Researcher: The target is a RecB family exonuclease from Actinomycetes.

Target sequence: MTEQLGLDQMPKPLRAVTPAKVDSFDSCPRKFRFTYIDRPPPPRGAPWAHTGIGSAVHNALKALWDLPVAVRGPDAALKELRGLWPTVGFRDQTQRQRSLEVVSGWLSSYVETMDLTDQPRGIERTVGAPYGDLSISGRVDRVDEISGPDGPELVVIDYKTGRAVPTEDDARSSMQLALYAVAARRTFRTPCRRVELHHIPSGVIAAAEYTDETLHRQLRRVAYTADDIDTAKQRLAAGVPADEAYPARPGPACGHCDFRASCPEGKAAAPARDPWFAVPEGDPR

Starting minibinder: MEELKKEAEAEYQKHLESGENEEIFDVAFLMAAVFEMYENGEGVTEEDMEKELKELLAKLEALKAQ

Computed backbone of the complex, before any changes:
Amino acid sequence: MTEQLGLDQMPKPLRAVTPAKVDSFDSCPRKFRFTYIDRPPPPRGAPWAHTGIGSAVHNALKALWDLPVAVRGPDAALKELRGLWPTVGFRDQTQRQRSLEVVSGWLSSYVETMDLTDQPRGIERTVGAPYGDLSISGRVDRVDEISGPDGPELVVIDYKTGRAVPTEDDARSSMQLALYAVAARRTFRTPCRRVELHHIPSGVIAAAEYTDETLHRQLRRVAYTADDIDTAKQRLAAGVPADEAYPARPGPACGHCDFRASCPEGKAAAPARDPWFAVPEGDPR
Amino acid sequence: MEELKKEAEAEYQKHLESGENEEIFDVAFLMAAVFEMYENGEGVTEEDMEKELKELLAKLEALKAQ
């Protein structure tokens, strides 16, 4: 794409990065290759129920903000959630129903804490910006606008539906949130210093504020990953075998890797997890 | 959809060459990003892409009319 923009007489093409690409390569270069390089890609395993649950929660919240203000509320959010609830990846229908009840409780409690009259600046929006020689893009769950000391400022919000409760350090060190903040500033032409992780199961909000210096450090780390991706692509193009150019990083996560069936190292590293292994069926603690 | 992609690329190229209107450049940049994310399976559905590109194209046309 970028090489096809007719930039022969223009500055060097920007290097495209998203939070998903950076995370994928940093986690496992082989998974990155299977996801982004191989065409056709290897077959994926069965769908994970917890992934569908996460998507249903994100989309229910998106739909809630699309409703007229007068009808927004916990009941409306739960109606959207029920319509979006996944049908695959569960052990059985009893588990599917129980998990819906559990997640409904989480979502209802979360929505009760919200000011539903204060429309977010962006909801499930693509954001993007150039930053140095990087072309940053991503999809942000929610962007709020608040009053800051020098005028309006953005808050980037990312919903979390997994078991782990995020901490302030998680928000502070998140490369994903840093990329969103940089991209959102430019996309909305509004400062953005505050980022938040909203843990739907517990109601915890983990927040951090970024300085320009901390953002530059995070983006330097992203640039290192972009360099490593470029090196892997160059090695592949030069005839290095694909498994050598994009090495596996075996570990416990291989048990729930979508591409485990195509990865000998992954099969050796961890036993396969059931598609329902992370489904919430009771109080998350 | 290919037609929208070509238009986005043309506006991106045009404004890179001119350096004149950063806001037009930013809209074209974002249109290209939406296409790339859709093509790579990075959380943009076809419905999302069509909606966002329609909005961005309208914004682009409004900016060019200024």
């Amino acid at each position: 794409m970028t090489e096809q923009l007719g930039l022969d007489q223009m500055p060097k093409p920007l290097r495209a990065v998203t939070p998903a690409k950076v995370d994928s390569f940093d986690s496992c270069p082989r998974k990155f290759r299977f996801t982004y390089i191989d065409r056709p890609p290897p077959p994926r395993g069965a769908p994970w129920a917890h992934t569908g649950i996460g998507s249903a929660v994100h989309n229910a919240l998106k739909a809630l903000w699309d409703l007229p203000v007068a009808v927004r509320g916990p009941d409306a959010a739960l109606k959207e959630l029920r319509g979006l609830w996944p049908t695959v990846g569960f052990r059985d229908q009893t588990q599917r129903q129980r998990s819906l009840e559990v997640v409904s409780g989480w979502l209802s409690s979360y929505v009760e804490t919200m000011d539903l009259t204060d429309q977010p600046r962006g909801i499930e929006r693509t954001v993007g910006a150039p930053y140095g020689d990087l072309s940053i893009s991503g999809r942000v769950d929610r962007v709020d606008e608040i009053s800051g000391p020098d005028g309006p400022e953005l808050v980037v919000i990312d919903y979390k539906t997994g078991r782990a409760v995020p901490t302030e350090d998680d928000a502070r060190s998140s490369m994903q949130l840093a990329l969103y903040a940089v991209a959102a500033r430019r996309t909305f032409r509004t400062p953005c210093r505050r980022v938040e992780l909203h843990h739907i199961p517990s109601g915890v909000i983990a927040a951090a504020e970024y300085t320009d210096e901390t953002l530059h450090r995070q983006l330097r780390r992203v640039a290192y990953t972009a360099d490593d991706i470029d090196t892997a692509k160059q090695r592949l193009a030069a005839g290095v075998p694909a498994d050598e150019a994009y090495p596996a990083r075996p570990g416990p996560a291989c048990g729930h890797c979508d591409f485990r069936a195509s990865c000998p190292e992954g099969k050796a590293a961890a036993p396969a997890r059931d598609p329902w292994f992370a489904v919430p069926e009771g109080d998350p603690r | 959809m290919e037609e929208l992609k070509k238009e986005a690329e043309a506006e991106y190229q045009k404004h890179l060459e001119s350096g004149e209107n950063e806001e037009i450049f930013d809209v074209a940049f974002l249109m290209a990003a939406v296409f790339e994310m859709y093509e790579n399976g990075e959380g943009v559905t076809e419905e999302d892409m069509e909606k966002e590109l329609k909005e961005l194209l309208a914004k682009l046309e409004a900016l060019k009319a200024q």

Modeller: All the structures and outcomes here are computed predictions about the interface, not measurements.

Researcher: What happens with E42D and E52W in the binder?

Modeller: That mutant ranks far lower than the start. Binder E42 hydrogen-bonds to target T18, while E52 bonds to target T126 and forms a salt bridge with R139. The mutant cannot be placed reliably on the target, so its contacts offer no explanation.

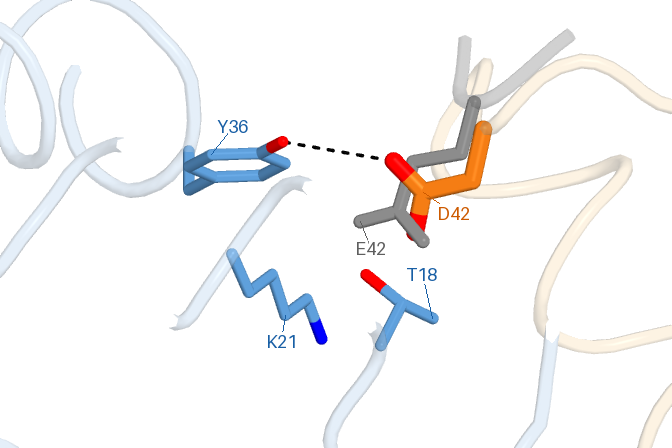
E42D near target T18, K21 and Y36, with the old side chain gray, the new one orange and target residues blue. Each close-up shows one of several predicted models, with close polar atoms joined by dashes; some don't hold up in repeat predictions, and the text doesn't count them.

Researcher: And E17M with V34L?

Modeller: The ranking hardly moves, so the start remains the current lead. M17, in the first helix, gains contact with target P11, while L34 only grazes target T126, where valine packs. The effects may cancel, or both may be small.

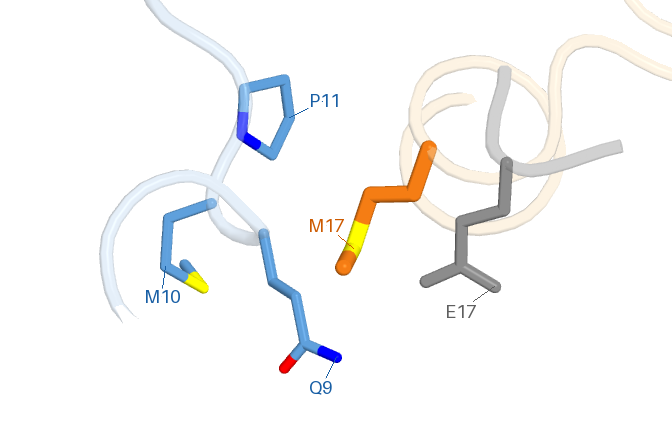
E17M beside target Q9, M10 and P11.

Researcher: What about F29E and M37E, in the second helix?

Modeller: They are expected to hurt. Both original side chains lie against the target's strands. The glutamates trade that packing for polar bonds to target S135, T126 and R139, and the binder shifts, losing its loop's hydrogen bonds to target T18 and R139. This surface seems to prefer nonpolar cover.

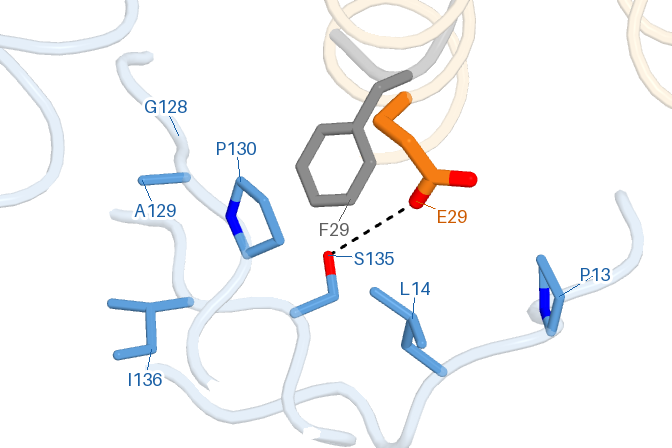
F29E among target G128, A129, P130 and S135.

Researcher: E17I on its own?

Modeller: It ranks higher and becomes the current lead. Isoleucine rests on target P11, whereas glutamate has no steady partner. A nonpolar side chain suits a proline ring, but methionine reaches it too, so that contact may not be the whole explanation.

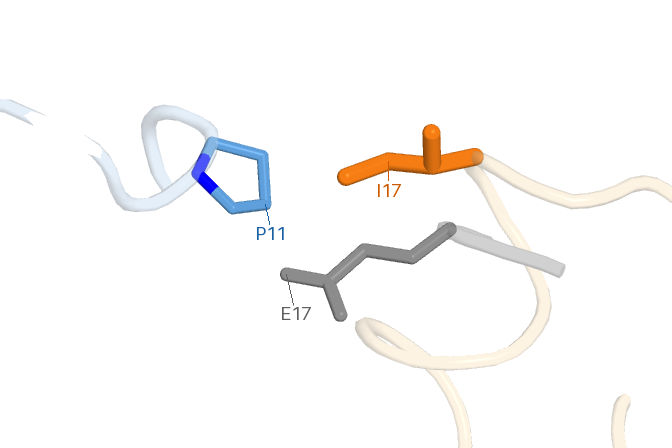
E17I at target P11, with the old binder laid onto the new pose.

Researcher: What if I17N follows, together with E36Y?

Modeller: The pair is expected to help, and both are carried forward. N17 gives up target P11 and just brushes M10. Binder Y36 replaces a salt bridge to target K21 with a hydrogen bond, and adds packing against target A16 and T18. The ring's broader contact plausibly drives the gain, though neither substitution is isolated.

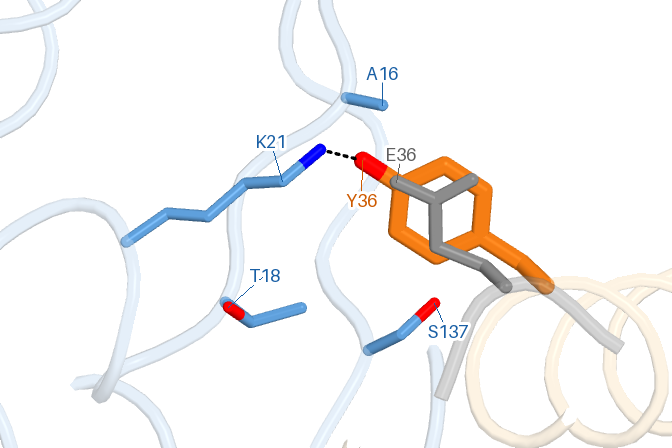
E36Y with target A16, T18, K21 and S137.

Researcher: How does L30R fare?

Modeller: It ranks far lower. Leucine, midway along the second helix, nestles against target T126, V127 and T187. Arginine bonds to the T126 backbone but loses the V127 contact and brings its positive charge close to target R125. Repulsion and poorer packing probably both contribute.

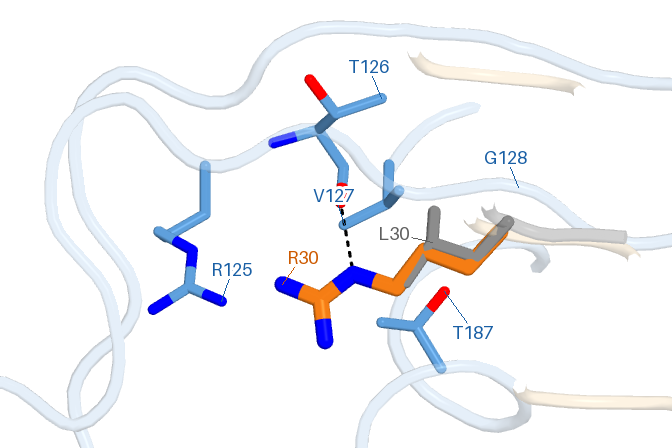
L30R near target R125, T126, V127 and T187.

Researcher: E22N plus E52D?

Modeller: This mutant falls below the current lead. N22 loses glutamate's salt bridges to target R186 and R189. D52, in the third helix, still pairs with target R139 but, being a carbon shorter, no longer hydrogen-bonds to T126. Either loss could matter.

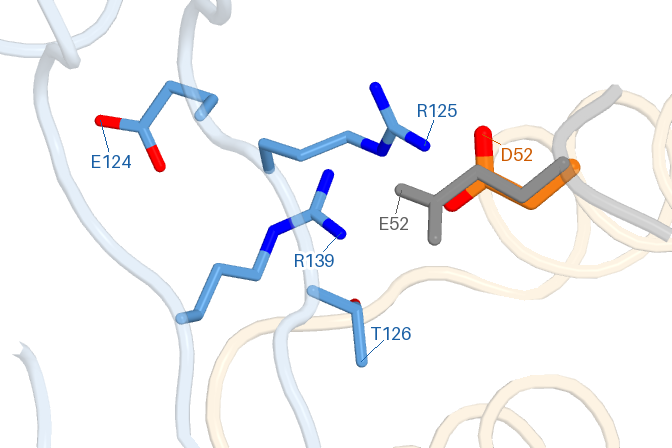
E52D beside target T126 and R139.

Researcher: What do D26A and N40W do?

Modeller: Together they are expected to hurt. Alanine removes the salt bridges from binder D26 to target R186 and R189. Tryptophan exchanges a hydrogen bond to target K21 for packing across the target's A16, T18, K21 and Y36. The added surface apparently does not repay the lost polar bonds.

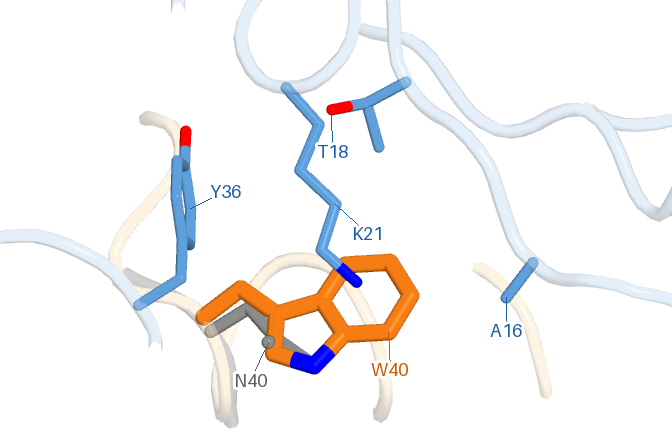
N40W with target A16, T18, K21 and Y36.

Researcher: And the binder's Y36N with D48E?

Modeller: The ranking drops. N36 keeps none of tyrosine's contacts with target A16, T18 and K21, whereas E48 preserves aspartate's salt bridges to target K62 and R139. That points to the missing ring, without proving it.

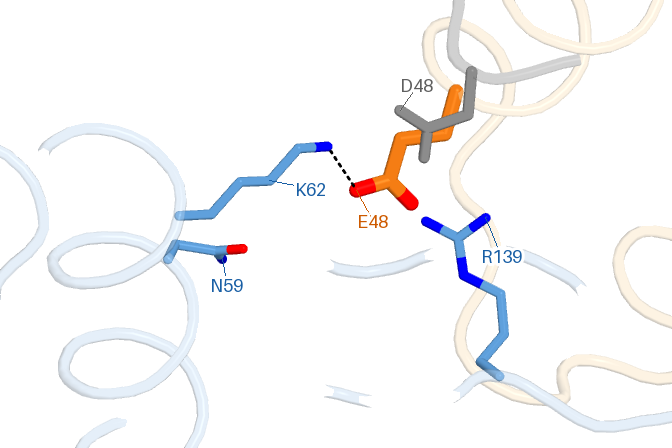
D48E near target N59, K62 and R139.

Researcher: L30Y together with N40E?

Modeller: They are expected to hurt badly. Y30 hydrogen-bonds to target R125 and the T126 backbone but, like arginine, loses leucine's contact with V127. E40 turns the hydrogen bond to target K21 into a salt bridge. New polar bonds seem a poor replacement for leucine's fit, though E40 may share the blame.

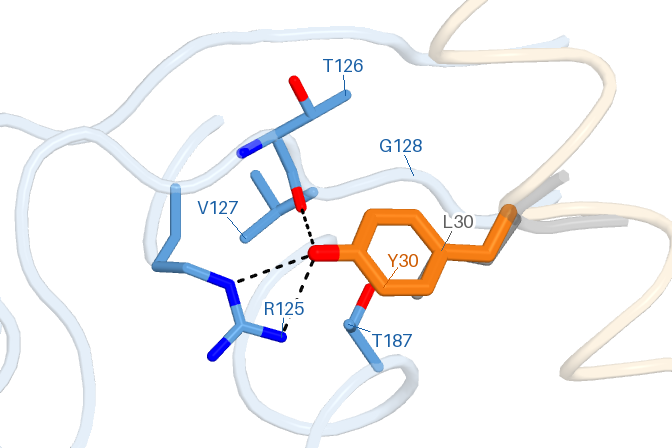
L30Y among target R125, T126, V127 and T187.

Researcher: What about E52G alone?

Modeller: It lands far below the current lead. Glycine loses the hydrogen bonds to the side chain and backbone of target T126, along with the R139 salt bridge, and binder D48 stops packing against that arginine. Glutamate appears to tie this patch together, and glycine may also loosen the helix.

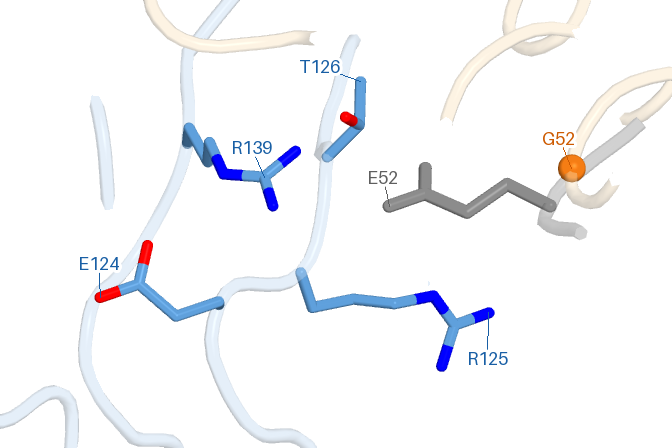
E52G beside target E124, R125, T126 and R139.

Researcher: N17D and F25V?

Modeller: That combination ranks lower. Position 17 loses only a glancing contact with target M10, while valine fails to reach target P130, where phenylalanine rests. The lost ring is the likelier cause, but the two are not separated.

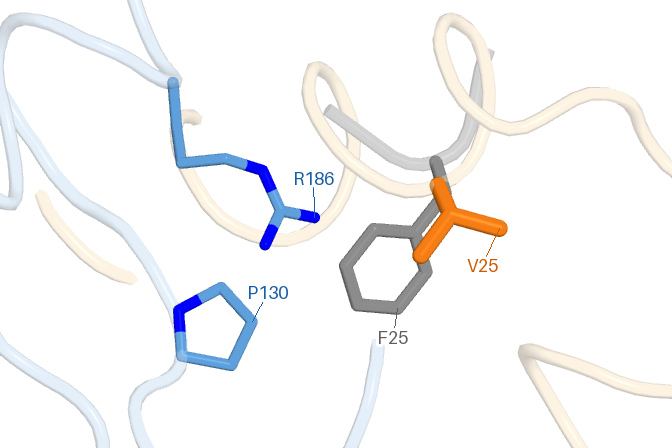
F25V near target P130 and R186.

Researcher: How about D26G with D48P?

Modeller: These are expected to hurt. Salt bridges disappear at both sites: to target R186 and R189 from position 26, and to target K62 and R139 from position 48. Glycine and proline also tend to destabilize helices, which may add to the cost.

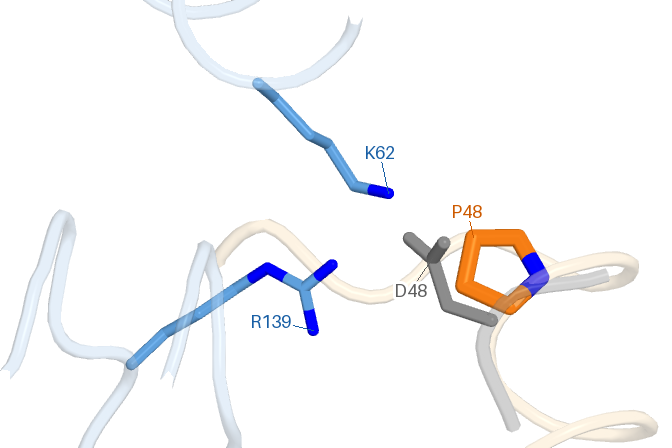
D48P with target K62 and R139.

Researcher: And L30R paired with D48Y?

Modeller: The mutant ranks much lower. R30 again sits near the like charge of target R125. Y48 hydrogen-bonds to target E124 and T126 but forfeits the K62 and R139 salt bridges, and binder E52 loses its own bridge too. L30R alone is already very costly, so tyrosine's share is unclear.

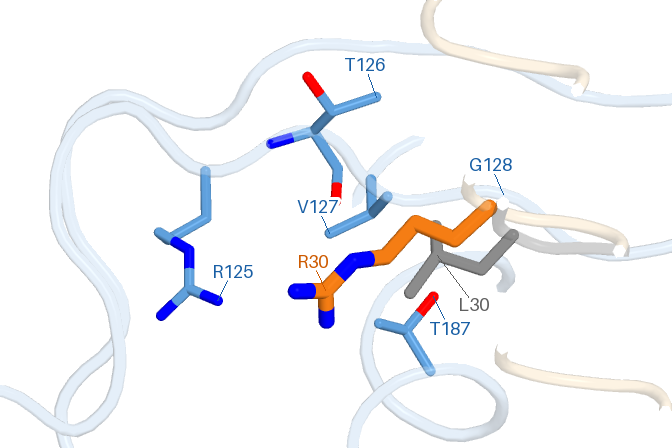
L30R beside target R125, T126, V127 and T187.

Researcher: What comes of M37L and E61K?

Modeller: They are expected to help, and this mutant becomes the current lead. Leucine keeps methionine's packing against target S137, G138 and R139 and adds T126. Position 61 has no steady target contact either way, so a snugger fit from the branched leucine is plausible, although an indirect effect of lysine remains possible.

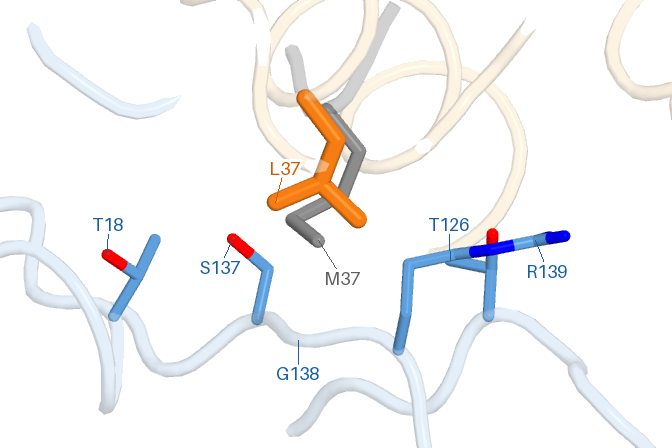
M37L among target T126, S137, G138 and R139.

Researcher: Y36M with L37M in the binder?

Modeller: The ranking falls sharply. M36 merely skims target S137, abandoning tyrosine's contacts with target L7, A16, T18 and K21. Returning to M37 gives up target T126, and binder N40 and E52 each lose a hydrogen bond. Flexible methionines seem to fit here less well than the ring and the branched chain.

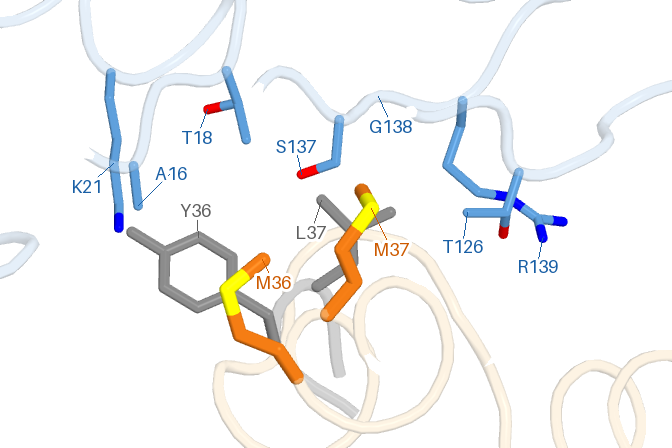
L37M and Y36M near target A16, T18, K21, T126 and S137.

Researcher: And F29V?

Modeller: It is expected to hurt a great deal. Phenylalanine spans target L7, G128, A129, P130 and S135, while valine reaches only A129 and P130. Binder E22 and D26 also lose some contacts with the target's arginines. Being nonpolar is apparently insufficient here without the size.

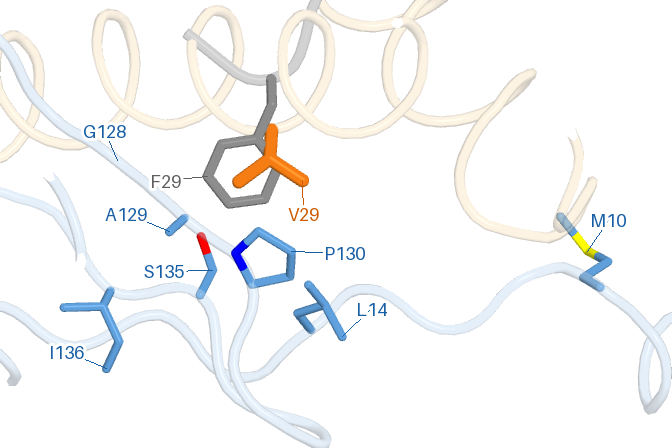
F29V with target G128, A129, P130 and S135.

Researcher: Which design ranks highest overall?

Modeller: The one carrying E17N, E36Y, M37L and E61K relative to the start. It ranks far above the start, and its interface is predicted with confidence.

Its sequence: MEELKKEAEAEYQKHLNSGENEEIFDVAFLMAAVFYLYENGEGVTEEDMEKELKELLAKLKALKAQ

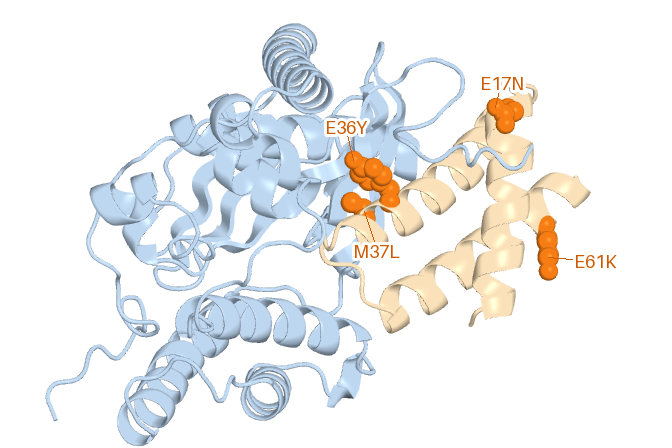
The whole final complex, with the target pale blue, the binder pale orange and side chains that differ from the start as orange spheres.

Researcher: So what does this target want from a binder?

Modeller: The predictions favor a largely nonpolar helix face laid over the target's strands. That means a large ring at binder position 29 over target G128 to P130, leucines at binder 30 and 37 around target T126, and a tyrosine at binder 36 that both packs and bonds to target K21. Binder F25 seems to extend this face.

Around it, they favor acidic side chains facing the target's positive ones: binder E22 and D26 toward R186 and R189, binder D48 toward K62 and R139, and binder E52, long enough to reach both T126 and R139. Single substitutions support the choices at 29, 30 and 52, while the others rest on paired changes.

They disfavor shrinking the rings, removing those acids, or putting charge into the nonpolar face, especially a positive charge beside target R125, even when the new side chain gains a hydrogen bond.